# Mutating a minibinder against a mycobacterial ATP-binding protein

The target is an ATP-binding protein from Mycobacterium, possibly one domain of it.

Target sequence: MTAVSHSHTPTTSLRRVGLADPLTAAGLRHDLGYWLQRVVTPPISATRYADILCSVNEALANCAEHAYDKQPVPGAITLQATYDADRHTVRVCVADHGAWRPPVSDGDDLRGRGLALMQALADRCTVERHPEGTMICLDYDTSPD

Starting binder: MREEEEEKELEELLFFLLALQDEQAFAIHRSGGDDRSRRLLYFLRFAFFVIMQRYKDVKIRRRRR

Predicted structure:
């Protein structure tokens, strides 16, 4: 039934695509912030809000920084977020795609600086690396307690 | 009590640093890649990383209580 999926929906989604540059990264983060405040019920706590935006900022910055390494034109970033109200779960995935595939310096940028921070602030962190790009998904429990 | 106050202060500082980063990202866009704004953005990214490390440490310590 279509009304259940859109009007009462326990699951709401956000999807945005943009070029991997600093302004786009900032805009995606702002879009995520506005989305969280609109959809999470009861309202998201200030602490979870900070956890999500700060950890997702690391993922977005990694994509934007890598886009300038070896390419004259930035690649793409995809931001996807879902909220499952029944499970009190927000999932945010950040993926880089397209024509750019900068060498991840043996994972150094994610291993020692960004990934540990994302893992510490999210309840679950999944990283998938493929020849066509990298996707990082972060899960957060948004229960009021 | 000190840990809760520190966490809140770090959250505020992190959002302040994000706002500064956003200002430089906007400046880079408007200028077509102004070198000063790029250098400031890199510096702000480093500052953000340092504060994030402290924030992580505080949250780990609080979870053990």

All structures and outcomes here are computed predictions, and none has been checked by experiment.

1. The first candidate changes binder Leu14 to Ile and Lys59 to Arg. Leu14, on helix 1, rests on target Cys54; Lys59, on helix 2, salt-bridges to target Asp51 and touches Leu121. In this model, the pair appears to weaken binding, so the starting design remains the reference. Both residues keep their partners, but Arg59 also reaches target Thr47 and approaches the positive Arg48. Repulsion or the different branching of Ile could be responsible.

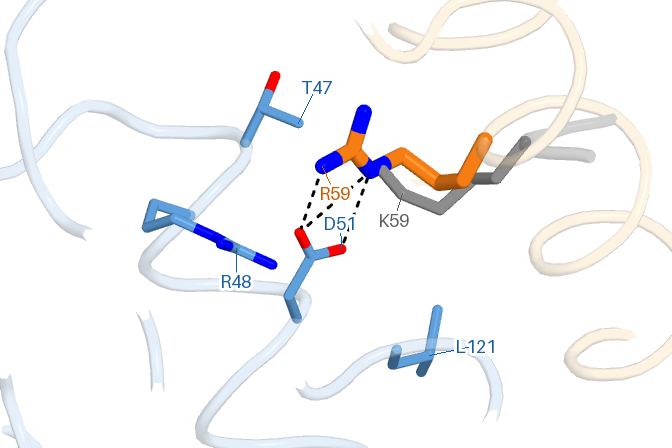
Lys59 to Arg near target Thr47, Arg48, Asp51 and Leu121, with the old side chain gray, the new one orange and target residues blue. Throughout, dashed lines are the polar contacts of just the one model drawn; the text follows the consensus of the predictions, so the two can differ.

2. Next, binder Met52 goes to Leu and Lys59 to Tyr. Met52, on helix 2, lies against target Cys54, Leu117 and Leu121, while Lys59 pairs with Asp51. The candidate is predicted to match the reference, which stays. Leu52 keeps the hydrophobic contacts and adds target Glu58, and Tyr59 hydrogen-bonds to Arg48 and Asp51, perhaps making up for the salt bridge.

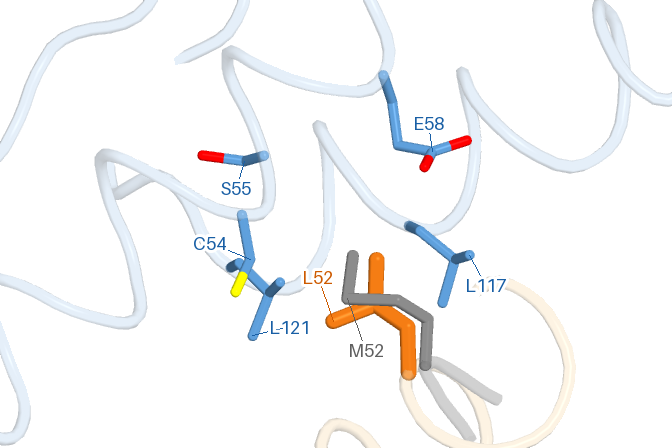
Met52 to Leu among target Cys54, Glu58, Leu117 and Leu121.

3. Binder Met52 to Leu now comes with Arg36 to Asp, at a helix 2 position with no lasting target contact. Predicted binding stays level, and neither mutation is kept. Leu52 sits as in the previous candidate and Asp36 makes no steady contact, although binder Arg45 loses its salt bridge to target Glu58. Either aliphatic side chain seems to suit position 52.

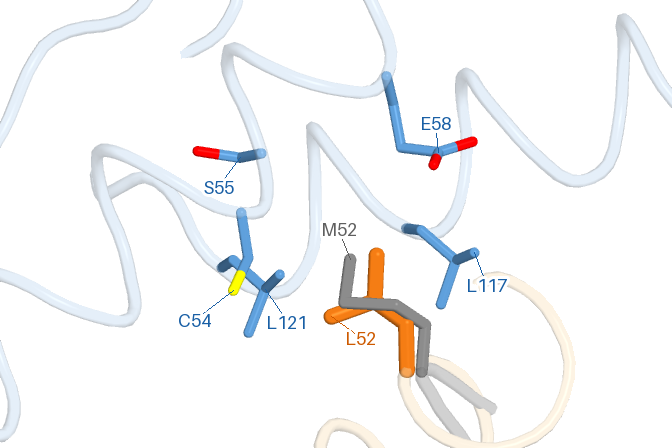
Met52 to Leu, shown with target Cys54, Glu58, Leu117 and Leu121.

4. Binder His29, on helix 1, leans on target Leu23, and this candidate changes it to Leu. The mutation lowers predicted affinity and is dropped. Leu29 still touches Leu23, and although two leucines would seem a natural pairing, the contacts do not explain the loss.

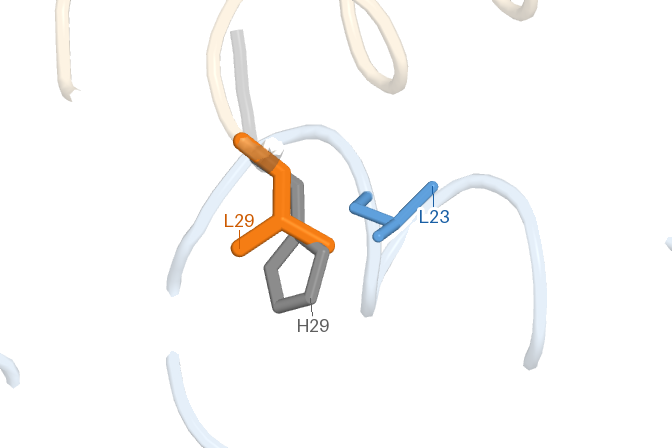
His29 to Leu beside target Leu23.

5. Binder Asp22 to Tyr alters a helix 1 residue that salt-bridges to target Arg29, hydrogen-bonds to His30 and touches Ala26. The model makes this a far poorer binder than the reference. Tyr22 keeps only the Ala26 contact, and binder Phe15 comes away from target Leu53. The likely cost is that the bulky ring leaves Arg29 and His30 without their polar partner.

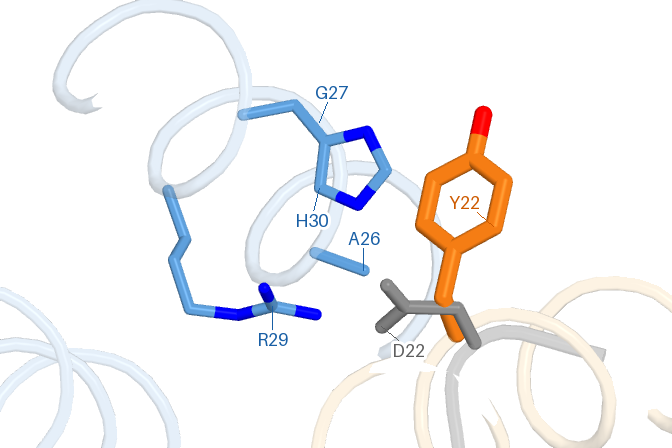
Asp22 to Tyr near target Ala26, Arg29 and His30.

6. Binder Leu18 to Arg replaces a helix 1 side chain that lies against target Arg29 and Asn57. The reference is expected to bind far better than this candidate. No reliable pose emerges, so new contacts cannot be read. Plausibly, a long positive side chain is hard to accommodate right beside the target's own arginine.

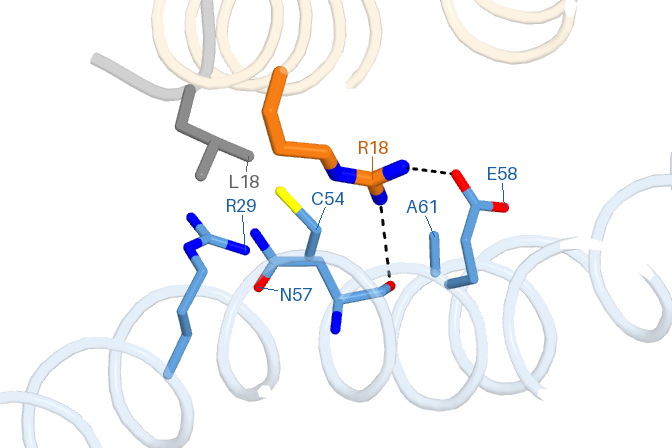
Leu18 to Arg, with target Arg29, Cys54, Asn57 and Glu58.

7. Binder Lys59 to Met removes the charge that pairs with target Asp51, from a side chain that also touches Leu121. Computed binding holds steady, and the reference is unchanged. Met59 contacts target Thr47 and Leu121, while binder Tyr55 settles against Asp51. The salt bridge therefore looks dispensable, at least when a long side chain still covers Leu121.

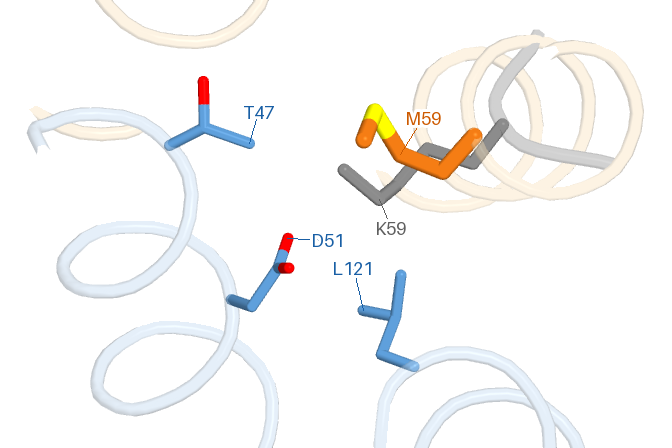
Lys59 to Met near target Thr47, Asp51 and Leu121.

8. Binder Phe49, on helix 2, rests against target Arg113 and Leu117, and here becomes Gln. The mutation raises predicted affinity, and this candidate becomes the reference. Gln49 keeps both contacts and adds hydrogen bonds to target Glu58 and the backbone of Leu110. Binder Tyr42 and Arg45 now reach Leu110 too, and Gln21 hydrogen-bonds to target Asn57. The amide probably satisfies polar groups that a phenyl ring cannot.

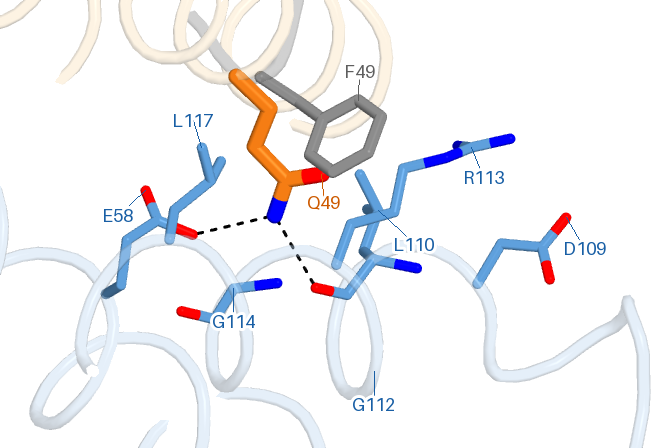
Phe49 to Gln among target Glu58, Leu110, Arg113 and Leu117.

9. With Gln49 in place, binder Tyr55 goes to Lys. This helix 2 tyrosine hydrogen-bonds to target Asp51 and touches Leu121. In the model, the binder appears no better or worse, so Tyr stays. Lys55 forms a salt bridge with Asp51 but gives up Leu121, and binder Glu7 now sits near the negative Asp51. The changes may cancel, or the position may matter little.

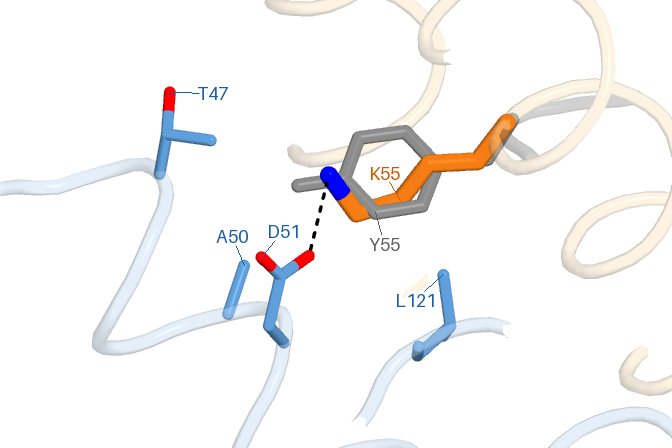
Lys55 in place of Tyr55, near target Asp51 and Leu121.

10. Binder Leu14 to Tyr enlarges the side chain resting on target Cys54. The reference is predicted to outperform this candidate by a wide margin. Tyr14 contacts target Leu53 and Cys54 and hydrogen-bonds to their backbone, but binder Arg45 loses target Leu110 and binder Met52 loses Leu121. The ring may be too large here, disturbing how helix 2 sits.

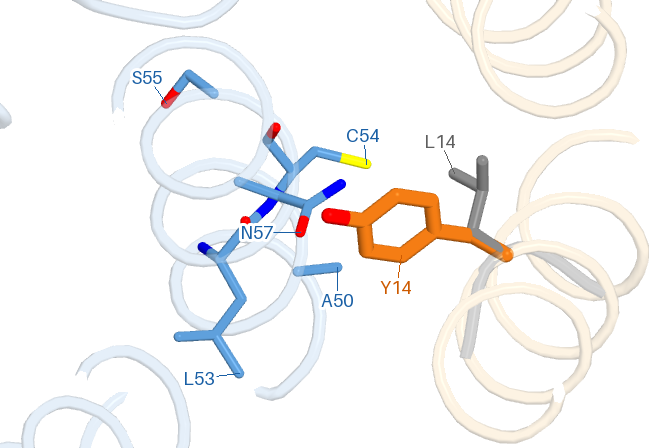
Leu14 to Tyr against target Leu53 and Cys54.

11. This candidate changes binder Gln21 to His and Asp22 to Gln. On helix 1, Gln21 hydrogen-bonds to target Asn57, and Asp22 engages Ala26, Arg29 and His30. Expected binding stays level, and the pair is not adopted. His21 hydrogen-bonds to target Tyr68 instead, while Gln22 hydrogen-bonds to both Arg29 and His30. Set beside Tyr22, this suggests that polar bonding matters more than charge at 22, though His21 could be compensating.

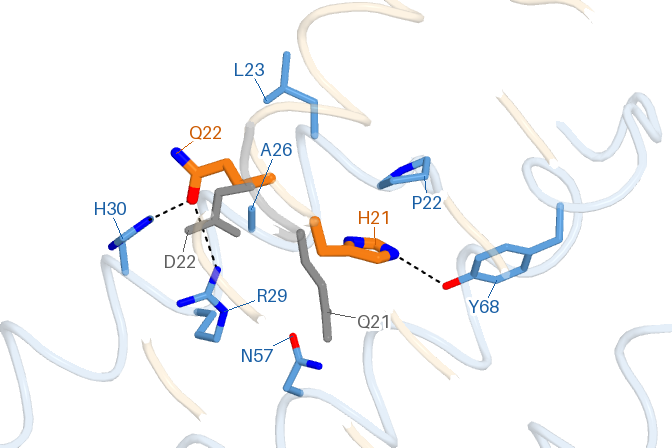
Gln21 to His and Asp22 to Gln, with target Arg29, His30, Asn57 and Tyr68.

12. Binder Arg45 to Phe replaces a helix 2 residue that salt-bridges to target Glu58 and Glu65 and touches Ala61 and Leu110. The mutation sharply reduces predicted affinity and is discarded. The pose shifts, with Phe45 lying against target Pro22, Ala25, Ala26 and Ala61, and binder Glu11 losing its hydrogen bond to target Thr47. Arginine's pairing with the acidic patch probably helps hold the binder in register.

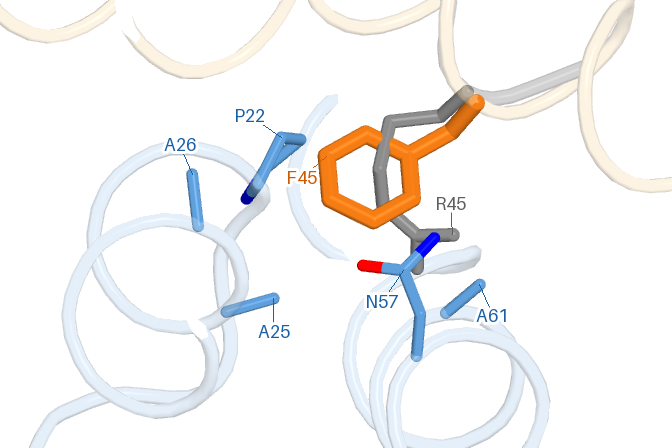
Arg45 to Phe near target Pro22, Ala25, Ala26 and Ala61, with the old binder laid onto the new pose.

13. Binder Tyr55 to Asp revisits the residue that contacts target Asp51 and Leu121. In this model, binding appears much the same, and the reference stands. Asp55 sits close to the like-charged Asp51, and binder Met52 loses target Leu121, with no evident penalty. Since Tyr, Lys and Asp fare alike, position 55 seems to contribute little.

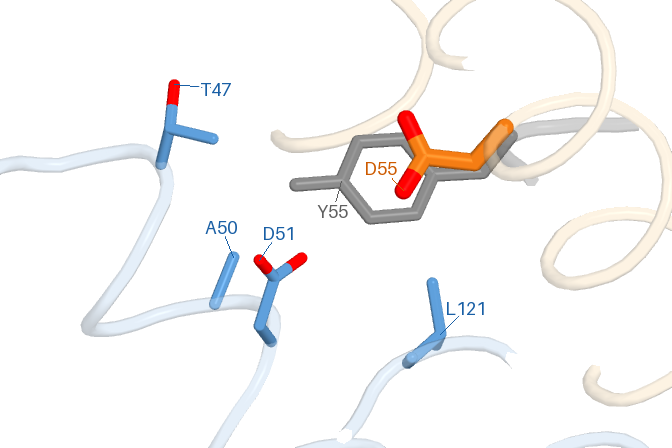
Tyr55 to Asp near target Asp51 and Leu121.

14. Binder Asp22 to Pro comes with Ala25 to Val, both on helix 1. Asp22 bonds to target Arg29 and His30, and Ala25 touches target Pro22. The reference is predicted to remain much the better binder. The candidate has no dependable pose. Proline would remove the polar bonds and could kink the helix, and valine could crowd the target, but their effects cannot be separated.

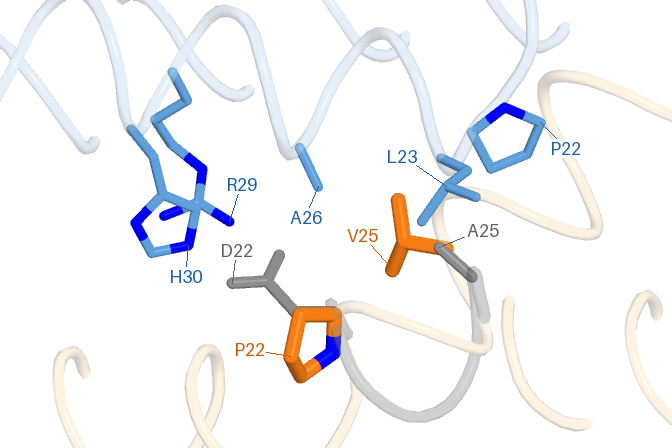
Asp22 to Pro and Ala25 to Val, laid onto the earlier pose near target Pro22, Arg29 and His30.

15. Binder Ala25 to Tyr puts a large ring where a methyl group meets target Pro22. Predicted binding drops, so Ala stays. Tyr25 reaches target Pro22 and Ala26, but binder Asp22, Leu41 and Arg45 lose their contacts with target Ala26, Pro22 and Leu110, respectively. The ring appears to gain its contacts at its neighbors' expense.

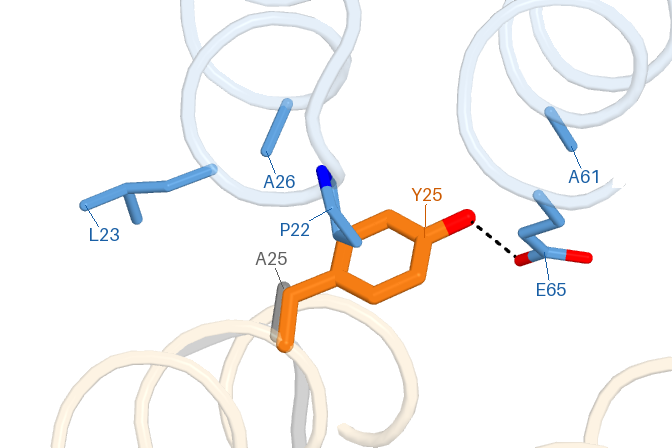
Ala25 to Tyr near target Pro22, Leu23 and Ala26.

16. On helix 2, binder Val50 goes to Asp and Lys56 to Val. Val50 has no stable target contact, and Lys56 touches target Ala120. Together the mutations increase predicted affinity, and the candidate becomes the reference. Asp50 forms a salt bridge with target Arg113, while Val56 lies against both Ala120 and Leu121. Charge pairing and hydrophobic packing could each help, but neither mutation is tried alone.

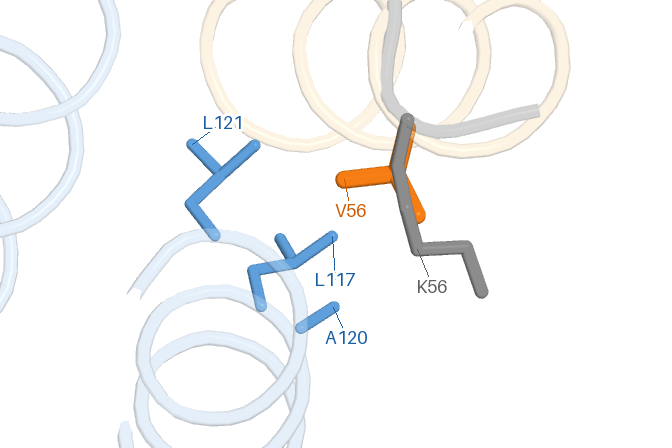
Lys56 to Val near target Leu117, Ala120 and Leu121.

The best design carries Phe49 to Gln, Val50 to Asp and Lys56 to Val. It is predicted to bind better than the starting design, with a confidently modelled interface.

Final binder: MREEEEEKELEELLFFLLALQDEQAFAIHRSGGDDRSRRLLYFLRFAFQDIMQRYVDVKIRRRRR

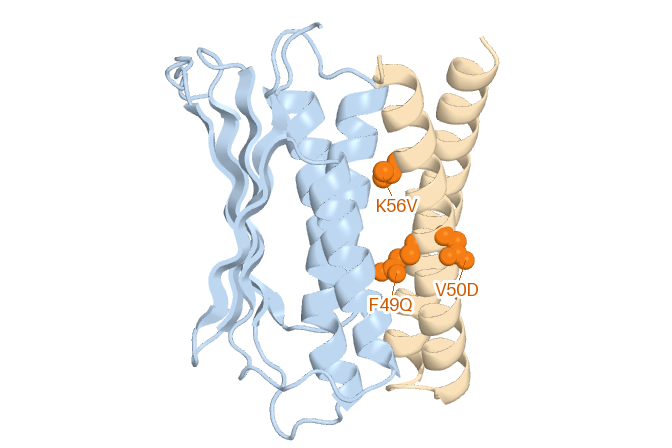
The final complex, with the target pale blue, the binder pale orange and the side chains that differ from the start as orange spheres.

On binder helix 1, the predictions favor leucines at 14 and 18, against target Cys54 and against Arg29 and Asn57, respectively. Position 22 wants a polar partner for target Arg29 and His30, such as Asp or possibly Gln. Position 25 does better with Ala than Tyr, and 29 with His than Leu. Binder Glu11, Phe15, Phe26 and Phe48 also line the interface, but are never varied.

On helix 2, the predictions favor Arg45 facing target Glu58 and Glu65, Gln49 bonding to Glu58 and the Leu110 backbone, and Met or Leu at 52 against Cys54, Leu117 and Leu121. They also favor, as a pair, Asp50 facing target Arg113 and Val56 on Ala120 and Leu121. Binder positions 55 and 59 tolerate varied chemistry, though Arg59 with Ile14 fares worse. The main things to avoid are aromatic rings at binder positions 14, 22, 25 and 45, arginine at 18, and Pro22 combined with Val25.